The starting design was a 123-residue nanobody modelled against a bacterial lactoylglutathione lyase, which it met with all three CDRs and part of its framework. Every structure and outcome described here was computed, not measured in the laboratory.

Target sequence: MAQYMHLGVPVKTPQPNEVYSPEMKLFLTDPKDHPYQYECLRFEPDSQMPEDLKNYPHVAYKVEDLEGELAKCEKIVLPATPVDEKTKIAFAWRDGVLFELMECKE

Starting nanobody: QVQLQESGGGLVQPGGSLRLSCAASGFTFSKYSMGWVRQAPGEGREWVSAISSIDGSTYYADSVKGRFTIARDNVKNTLYLLMDSLKSDDTAVYYCAREKRSGFLAGRGKQYWGQGTQVTVSS

Predicted starting complex, target first:
Amino acid sequence: MAQYMHLGVPVKTPQPNEVYSPEMKLFLTDPKDHPYQYECLRFEPDSQMPEDLKNYPHVAYKVEDLEGELAKCEKIVLPATPVDEKTKIAFAWRDGVLFELMECKE
Amino acid sequence: QVQLQESGGGLVQPGGSLRLSCAASGFTFSKYSMGWVRQAPGEGREWVSAISSIDGSTYYADSVKGRFTIARDNVKNTLYLLMDSLKSDDTAVYYCAREKRSGFLAGRGKQYWGQGTQVTVSS
């Protein structure tokens, strides 16, 4: 069963409690600190992140089988990418919605 | 267990200097971008500086640019913040942070903070 994680929202203005990520060249907030649990993302102009991430909100889900879920998607925006020792993520369109899909190994 | 331990804070006069240190353990230090945030009394958390694990590039908030220098020592697993030309507005608790490795992926990996070290700039 997929587990809802957060709603990511691209923004153009500085946000309270944002923190800079040099690897992605963006400022982001922790969903726990937002009254609606948004992850706000403010991209720098030279960020190399995919344009769909810069332009559209996304919903994030933790899933058990990332490749199986990606096989159901219509367009891959970011292929499965390790993000820490136990976690892979991908971004893909399905049913007109931009999904962030996360697989976390134990 | 990931641990971050700040030190080097204190009371300093305006225009003074301090060097903050952050000892890191429980993870492969060299593989993570690191940063500093601060929190003044009654204020929200403010990002101060970051240093990339990929190429060592350094980044600073506009409020501290030109006055603060972030550095890291991957042999000693230690992060530093050299603070020059301190102003009263710099008074805060300073926290060392291991950045979420996938910060664009907030909520995906754990974000870790130290306990903080107090910096007070007062005449």

Residues are numbered sequentially along each chain, not by an antibody scheme. Much of the binder gathered around target residues V19 to E23. Binder W47 lay against V19, Y20 and F27, Y59 against Y20 and P22, and A50 and E99 against P22. Binder S33 and S53 hydrogen-bonded to target E23, with I54 packed alongside.

In CDR3, F104 sat among target M24, M49, L53, L78 and F91, while R108 formed salt bridges with target E39 and E100. Framework R45 added a salt bridge to target D33 and a backbone hydrogen bond to N17.

## Step 1: E99G and F104T

The pair E99G and F104T was predicted to bind more loosely than the running best, here the starting design. Binder E99 had rested on target P22, and F104 on the hydrophobic patch around M49 and F91. The variant could not be placed with confidence. Glycine has no side chain and threonine covers far less surface than phenylalanine, so lost packing was a plausible cause, though neither edit could be singled out.

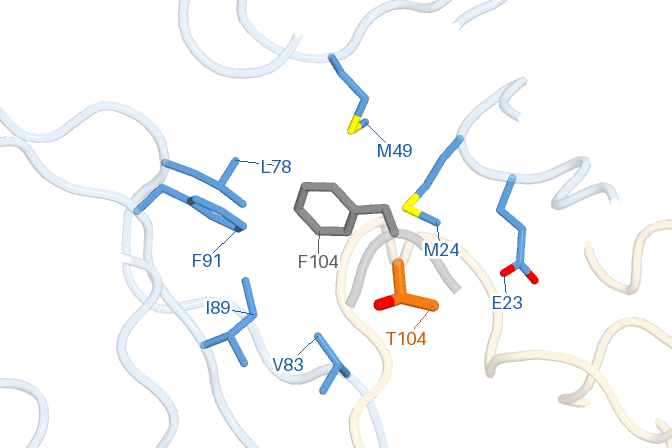
F104T, laid onto the earlier pose, with the old side chain gray, the new one orange, and target residues including M24, M49 and F91 blue. These views use one predicted model apiece and draw its polar contacts as dashes; the description keeps to bonds found in a majority of the models.

## Step 2: R108T

For the binder carrying R108T, predicted association was favored over the running best. The arginine's salt bridges to target E39 and E100 gave way to threonine packing against H6, and binder L105 moved from target V83 to M24. Burying charged groups costs them their contact with water, so a compact neutral residue may have suited this site better. R108T was carried forward.

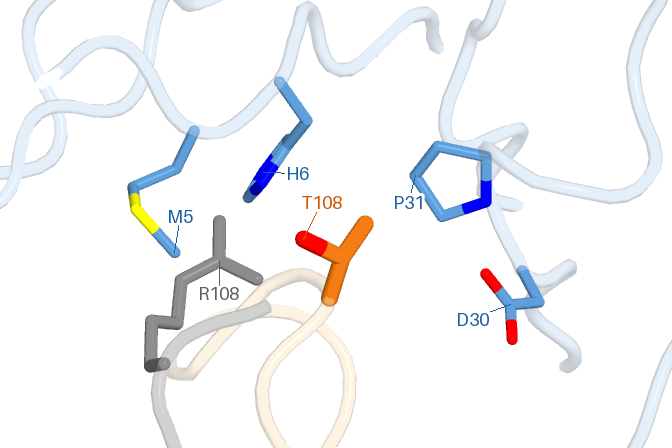
R108T near target M5, H6, D30 and P31, with the old binder laid onto the new pose.

## Step 3: S52D and F104P

The form with S52D and F104P performed far worse in the model than the running best, and no reliable pose emerged. Binder S52 had only grazed target P22, but F104 had been surrounded by target M24, L26, L41, F43, M49, L53, H58 and F91. Proline removes the aromatic ring and constrains the backbone, while aspartate may have brought negative charge near target E23. Either could have contributed.

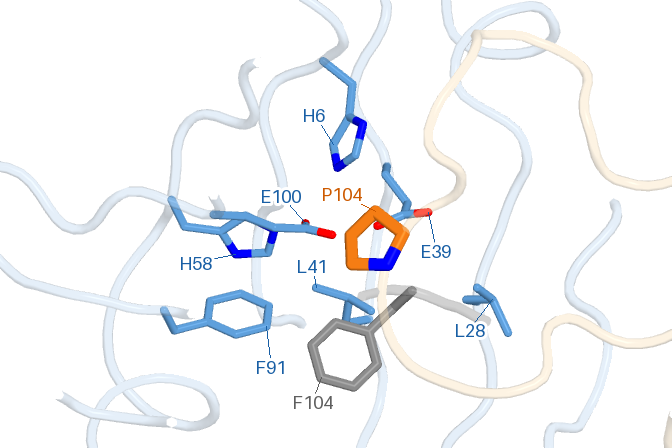
F104P with target residues including L41, H58 and F91.

## Step 4: S102D

Variant S102D showed essentially no change in predicted affinity and was not kept. The serine had packed against target V83, whereas the aspartate sat near the like charge of D84. Binder S52 also gained a hydrogen bond to target E23, which may have offset any repulsion.

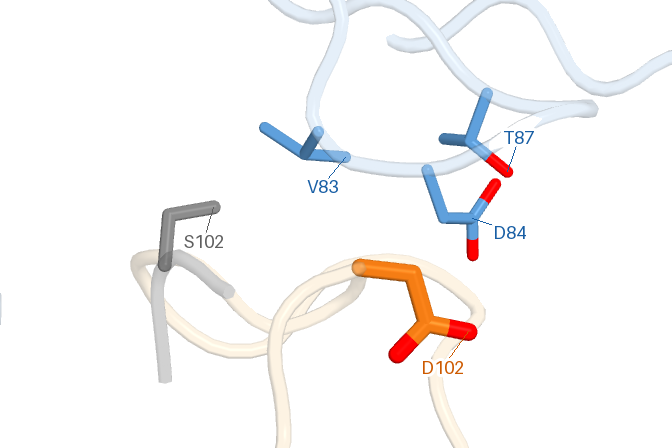
S102D near target V83, D84 and T87, with the old binder laid onto the new pose.

## Step 5: A50Y

With A50Y, the complex was expected to be far less stable than that of the running best. The alanine's methyl group had fitted against target P22, and the tyrosine variant had no dependable placement. The likeliest reading was that a large ring had no room there.

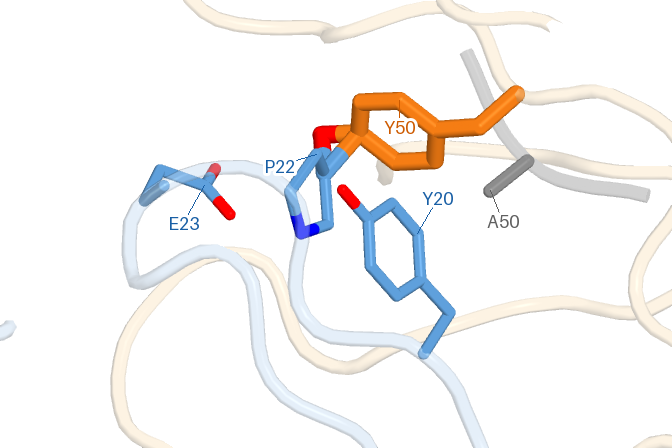
A50Y with target Y20, P22 and E23.

## Step 6: G107M

G107M was flagged by the prediction as probably looser than the running best. The glycine had brushed target H6, E39, E100 and M102, while methionine found no lasting contact. The loop may have relied on glycine's small size or backbone freedom to lie close to the target.

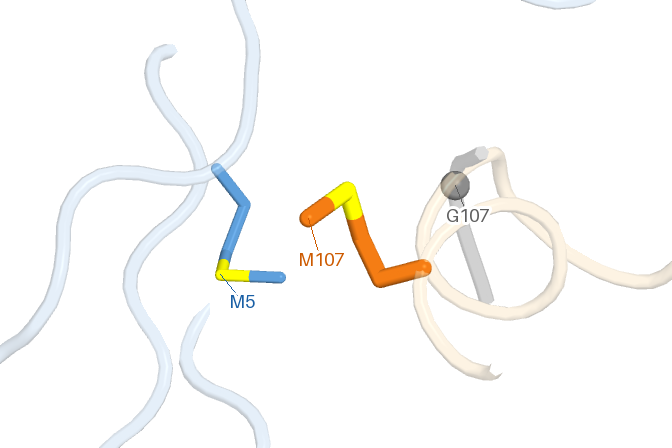
G107M near target M5, with the old binder laid onto the new pose.

## Step 7: Y59V and R101H

For the binder carrying Y59V and R101H, computed association was strongly disfavored relative to the running best. Binder Y59 had covered target Y20 and P22, whereas R101 had made only glancing contact with E23, V83 and D84. The variant's pose was uncertain. Losing the tyrosine ring could have mattered, as could losing a positive charge near acidic target residues.

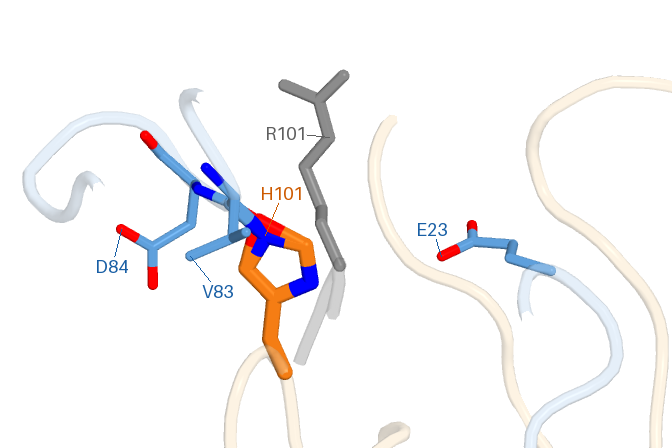
R101H with target E23, V83 and D84.

## Step 8: Q111H

The Q111H form was predicted to perform on a par with the running best and was set aside. Glutamine had made no consistent contact, and histidine reached target V19. That added packing was apparently too little to matter.

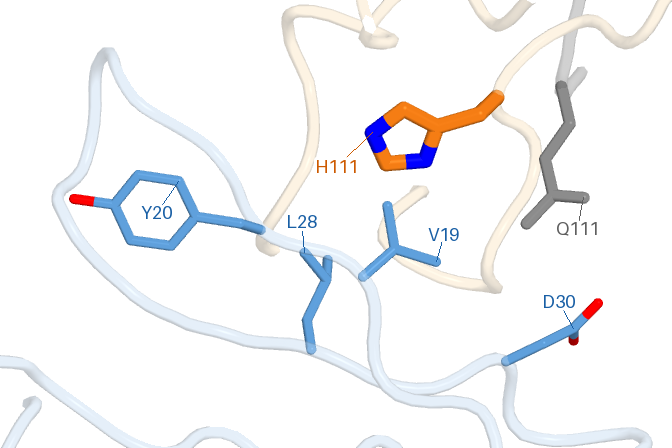
Q111H with target V19, Y20, L28 and D30.

## Step 9: Y32K and Q111W

The variant with Y32K and Q111W showed about the same computed affinity as the running best and was not adopted. Tryptophan packed against target V19 and L28, but lysine gave up the tyrosine's hydrogen bond to target E85 and merely skimmed D84. Binder S102 also lost its packing on target V83, and binder L105 on target M24. Gains and losses may have cancelled.

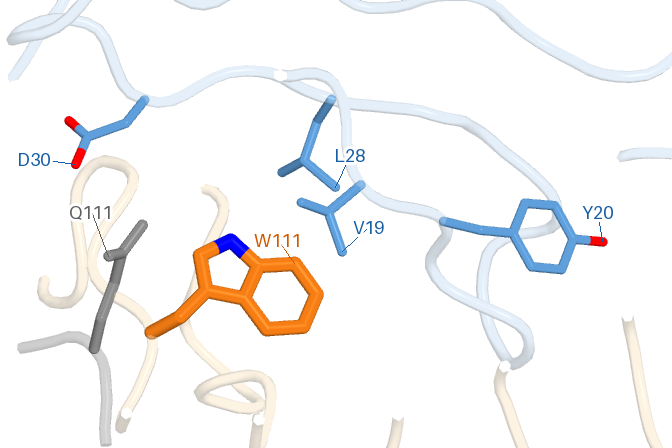
Q111W with target V19, Y20, L28 and D30.

## Step 10: S33N and G103M

Once the binder acquired S33N and G103M, the complex was predicted to be less stable. Binder S33 had hydrogen-bonded to target E23, and G103 had lain lightly against M24, L28 and E39. Both replacements were larger and may have crowded the interface, but with two edits and no trustworthy pose, the cause remained open.

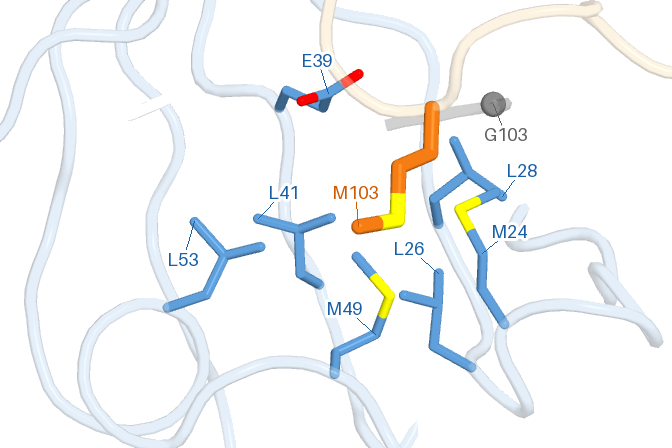
G103M with target residues including M24, L28 and E39.

## Step 11: S52G

S52G was predicted to bind more loosely than the running best. Serine had only grazed target P22, and glycine was similarly peripheral to P22 and E23. The pose shifted, however: binder S53 gained a backbone hydrogen bond to target E23, while L105 lost its packing against target F91. A more flexible CDR2 may have altered how the whole nanobody sat.

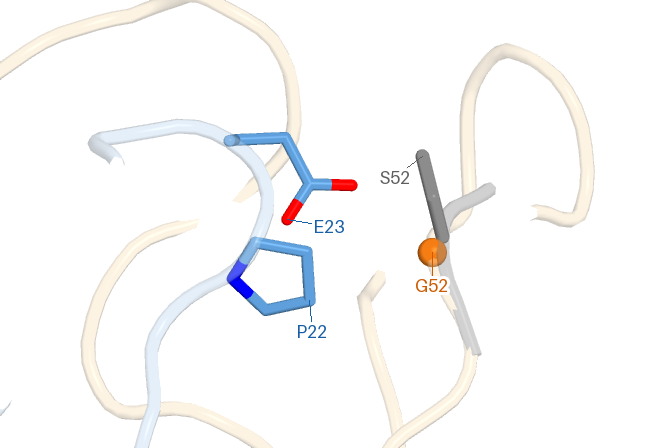
S52G with target P22 and E23.

## Step 12: Y59A

For the binder carrying Y59A, modelled association was disfavored relative to the running best. Alanine removed the ring that had lain against target Y20 and P22, and the variant could not be positioned reliably. Because this edit came alone, it suggested that the side chain at binder position 59 supplied useful packing.

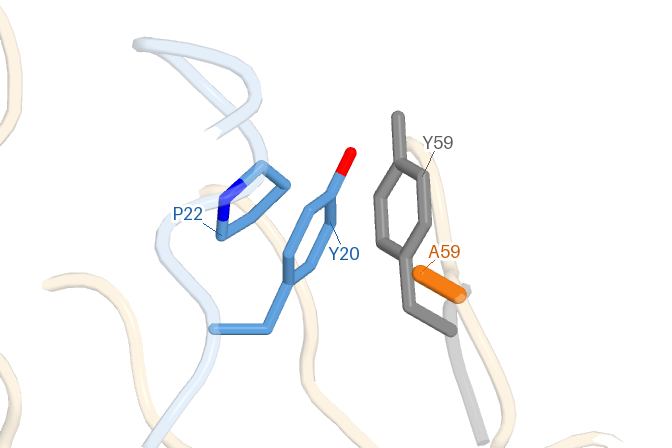
Y59A with target Y20 and P22.

## Step 13: Y59H and S102N

The form with Y59H and S102N was predicted to perform better than the running best. Histidine kept a ring against target Y20, though not P22, and asparagine kept the packing on target V83 without placing a charge beside D84. Binder S33 gained packing on target E23 and binder S52 on target P22, while L105 left target M24. Neither edit could be credited alone, and both joined R108T in the running best.

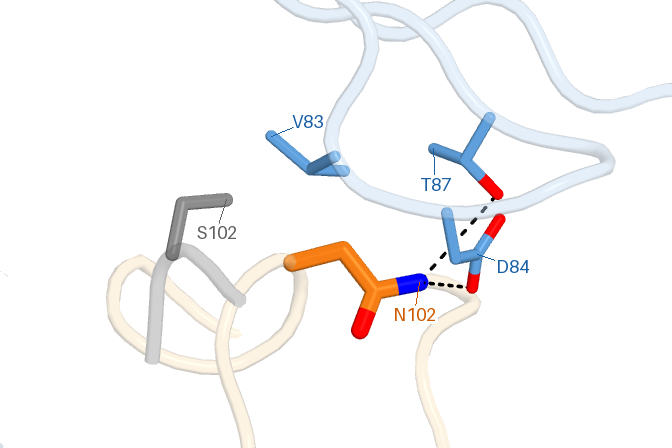
S102N near target V83, D84 and T87, with the old binder laid onto the new pose.

## Step 14: I54F and E99Y

The variant with I54F and E99Y left predicted affinity about unchanged and was not kept. Phenylalanine packed against target E23 as isoleucine had. Binder E99 had hydrogen-bonded to target S21 and packed against S21 and the like-charged E23. Tyrosine instead lay along target V19 to P22 and hydrogen-bonded to the Y20 backbone. The contacts did not explain why this brought no gain.

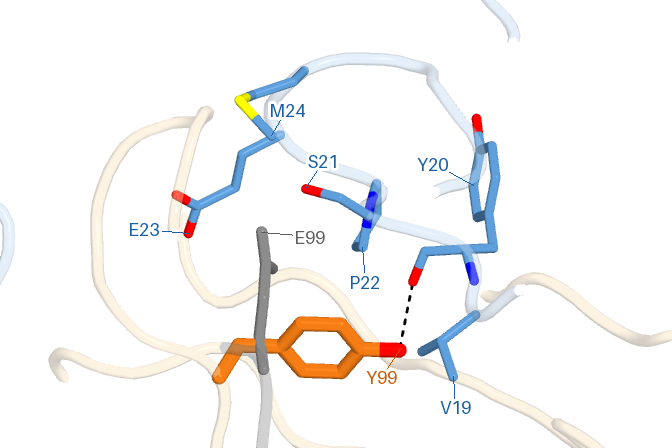
E99Y with target residues V19 through M24.

## Step 15: I54L

With I54L, the complex was expected to be about as stable as before, so isoleucine stayed. Leucine made the same contact with target E23 as isoleucine and phenylalanine had, suggesting that this position tolerated several hydrophobic shapes.

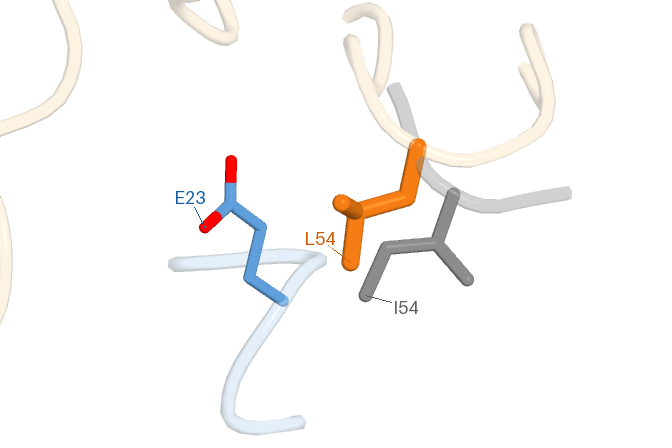
I54L with target E23.

## Step 16: A106S and Q111F

The pair A106S and Q111F was predicted to bind more tightly than the running best. Serine lost the alanine's packing on target E39, while phenylalanine settled against V19 and L28, where glutamine had made no stable contact. The pose shifted: binder V37 reached target V19, K110 gained a backbone hydrogen bond to target D30, and E99 no longer packed on target S21 or sat near the charge of E23.

Tryptophan had reached the same target residues in step 9 without a net gain, so the ring alone could not be credited. The benefit may have come from the wider rearrangement. Both edits were kept.

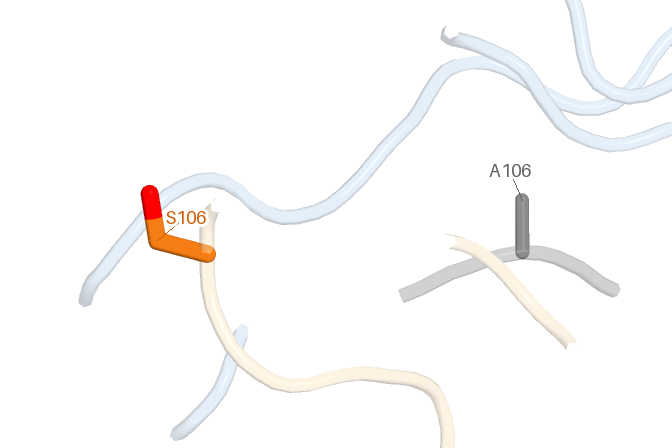
A106S, with the old binder laid onto the new pose and no target residue close enough to be drawn.

## The final design

The overall best carried Y59H, S102N, A106S, R108T and Q111F. It was predicted to bind far better than the start, with moderate confidence in its modelled interface.

Final nanobody: QVQLQESGGGLVQPGGSLRLSCAASGFTFSKYSMGWVRQAPGEGREWVSAISSIDGSTHYADSVKGRFTIARDNVKNTLYLLMDSLKSDDTAVYYCAREKRNGFLSGTGKFYWGQGTQVTVSS

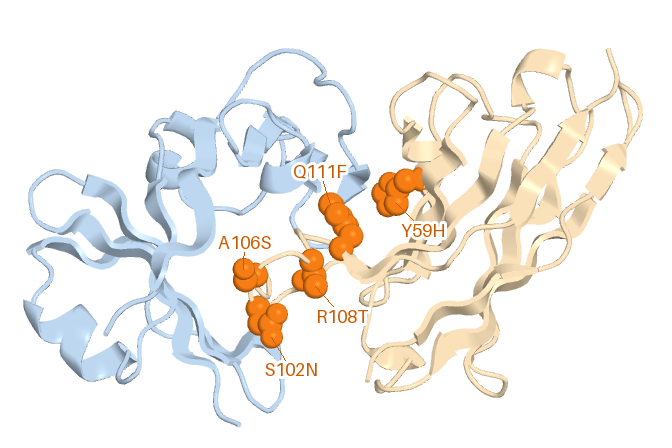
The whole final complex, with the target pale blue, the binder pale orange, and side chains that differ from the start as orange spheres.

The predictions favored a binder fitted closely around target V19 to E23. Binder V37, W47 and F111 supplied hydrophobic packing on target V19, a ring at position 59 lay against Y20, and the small A50 and S52 accommodated P22. Target E23 was met by hydrogen bonds from binder S33 and S53 and a salt bridge from R101. Binder K31, R45 and K110 paired with the acidic target residues E85, D33 and E39, respectively, although at binder position 108 threonine was favored over arginine.

The predictions disfavored tyrosine at binder position 50, methionine at 107, glycine at 52 and alanine at 59. They also leaned toward keeping F104, with less certainty, because it was replaced only in paired edits and ended against target M5 and H6 instead of its original patch. On the whole, they favored keeping small residues where the fit was close, rings against target V19 and Y20, and hydrogen-bond donors around target E23.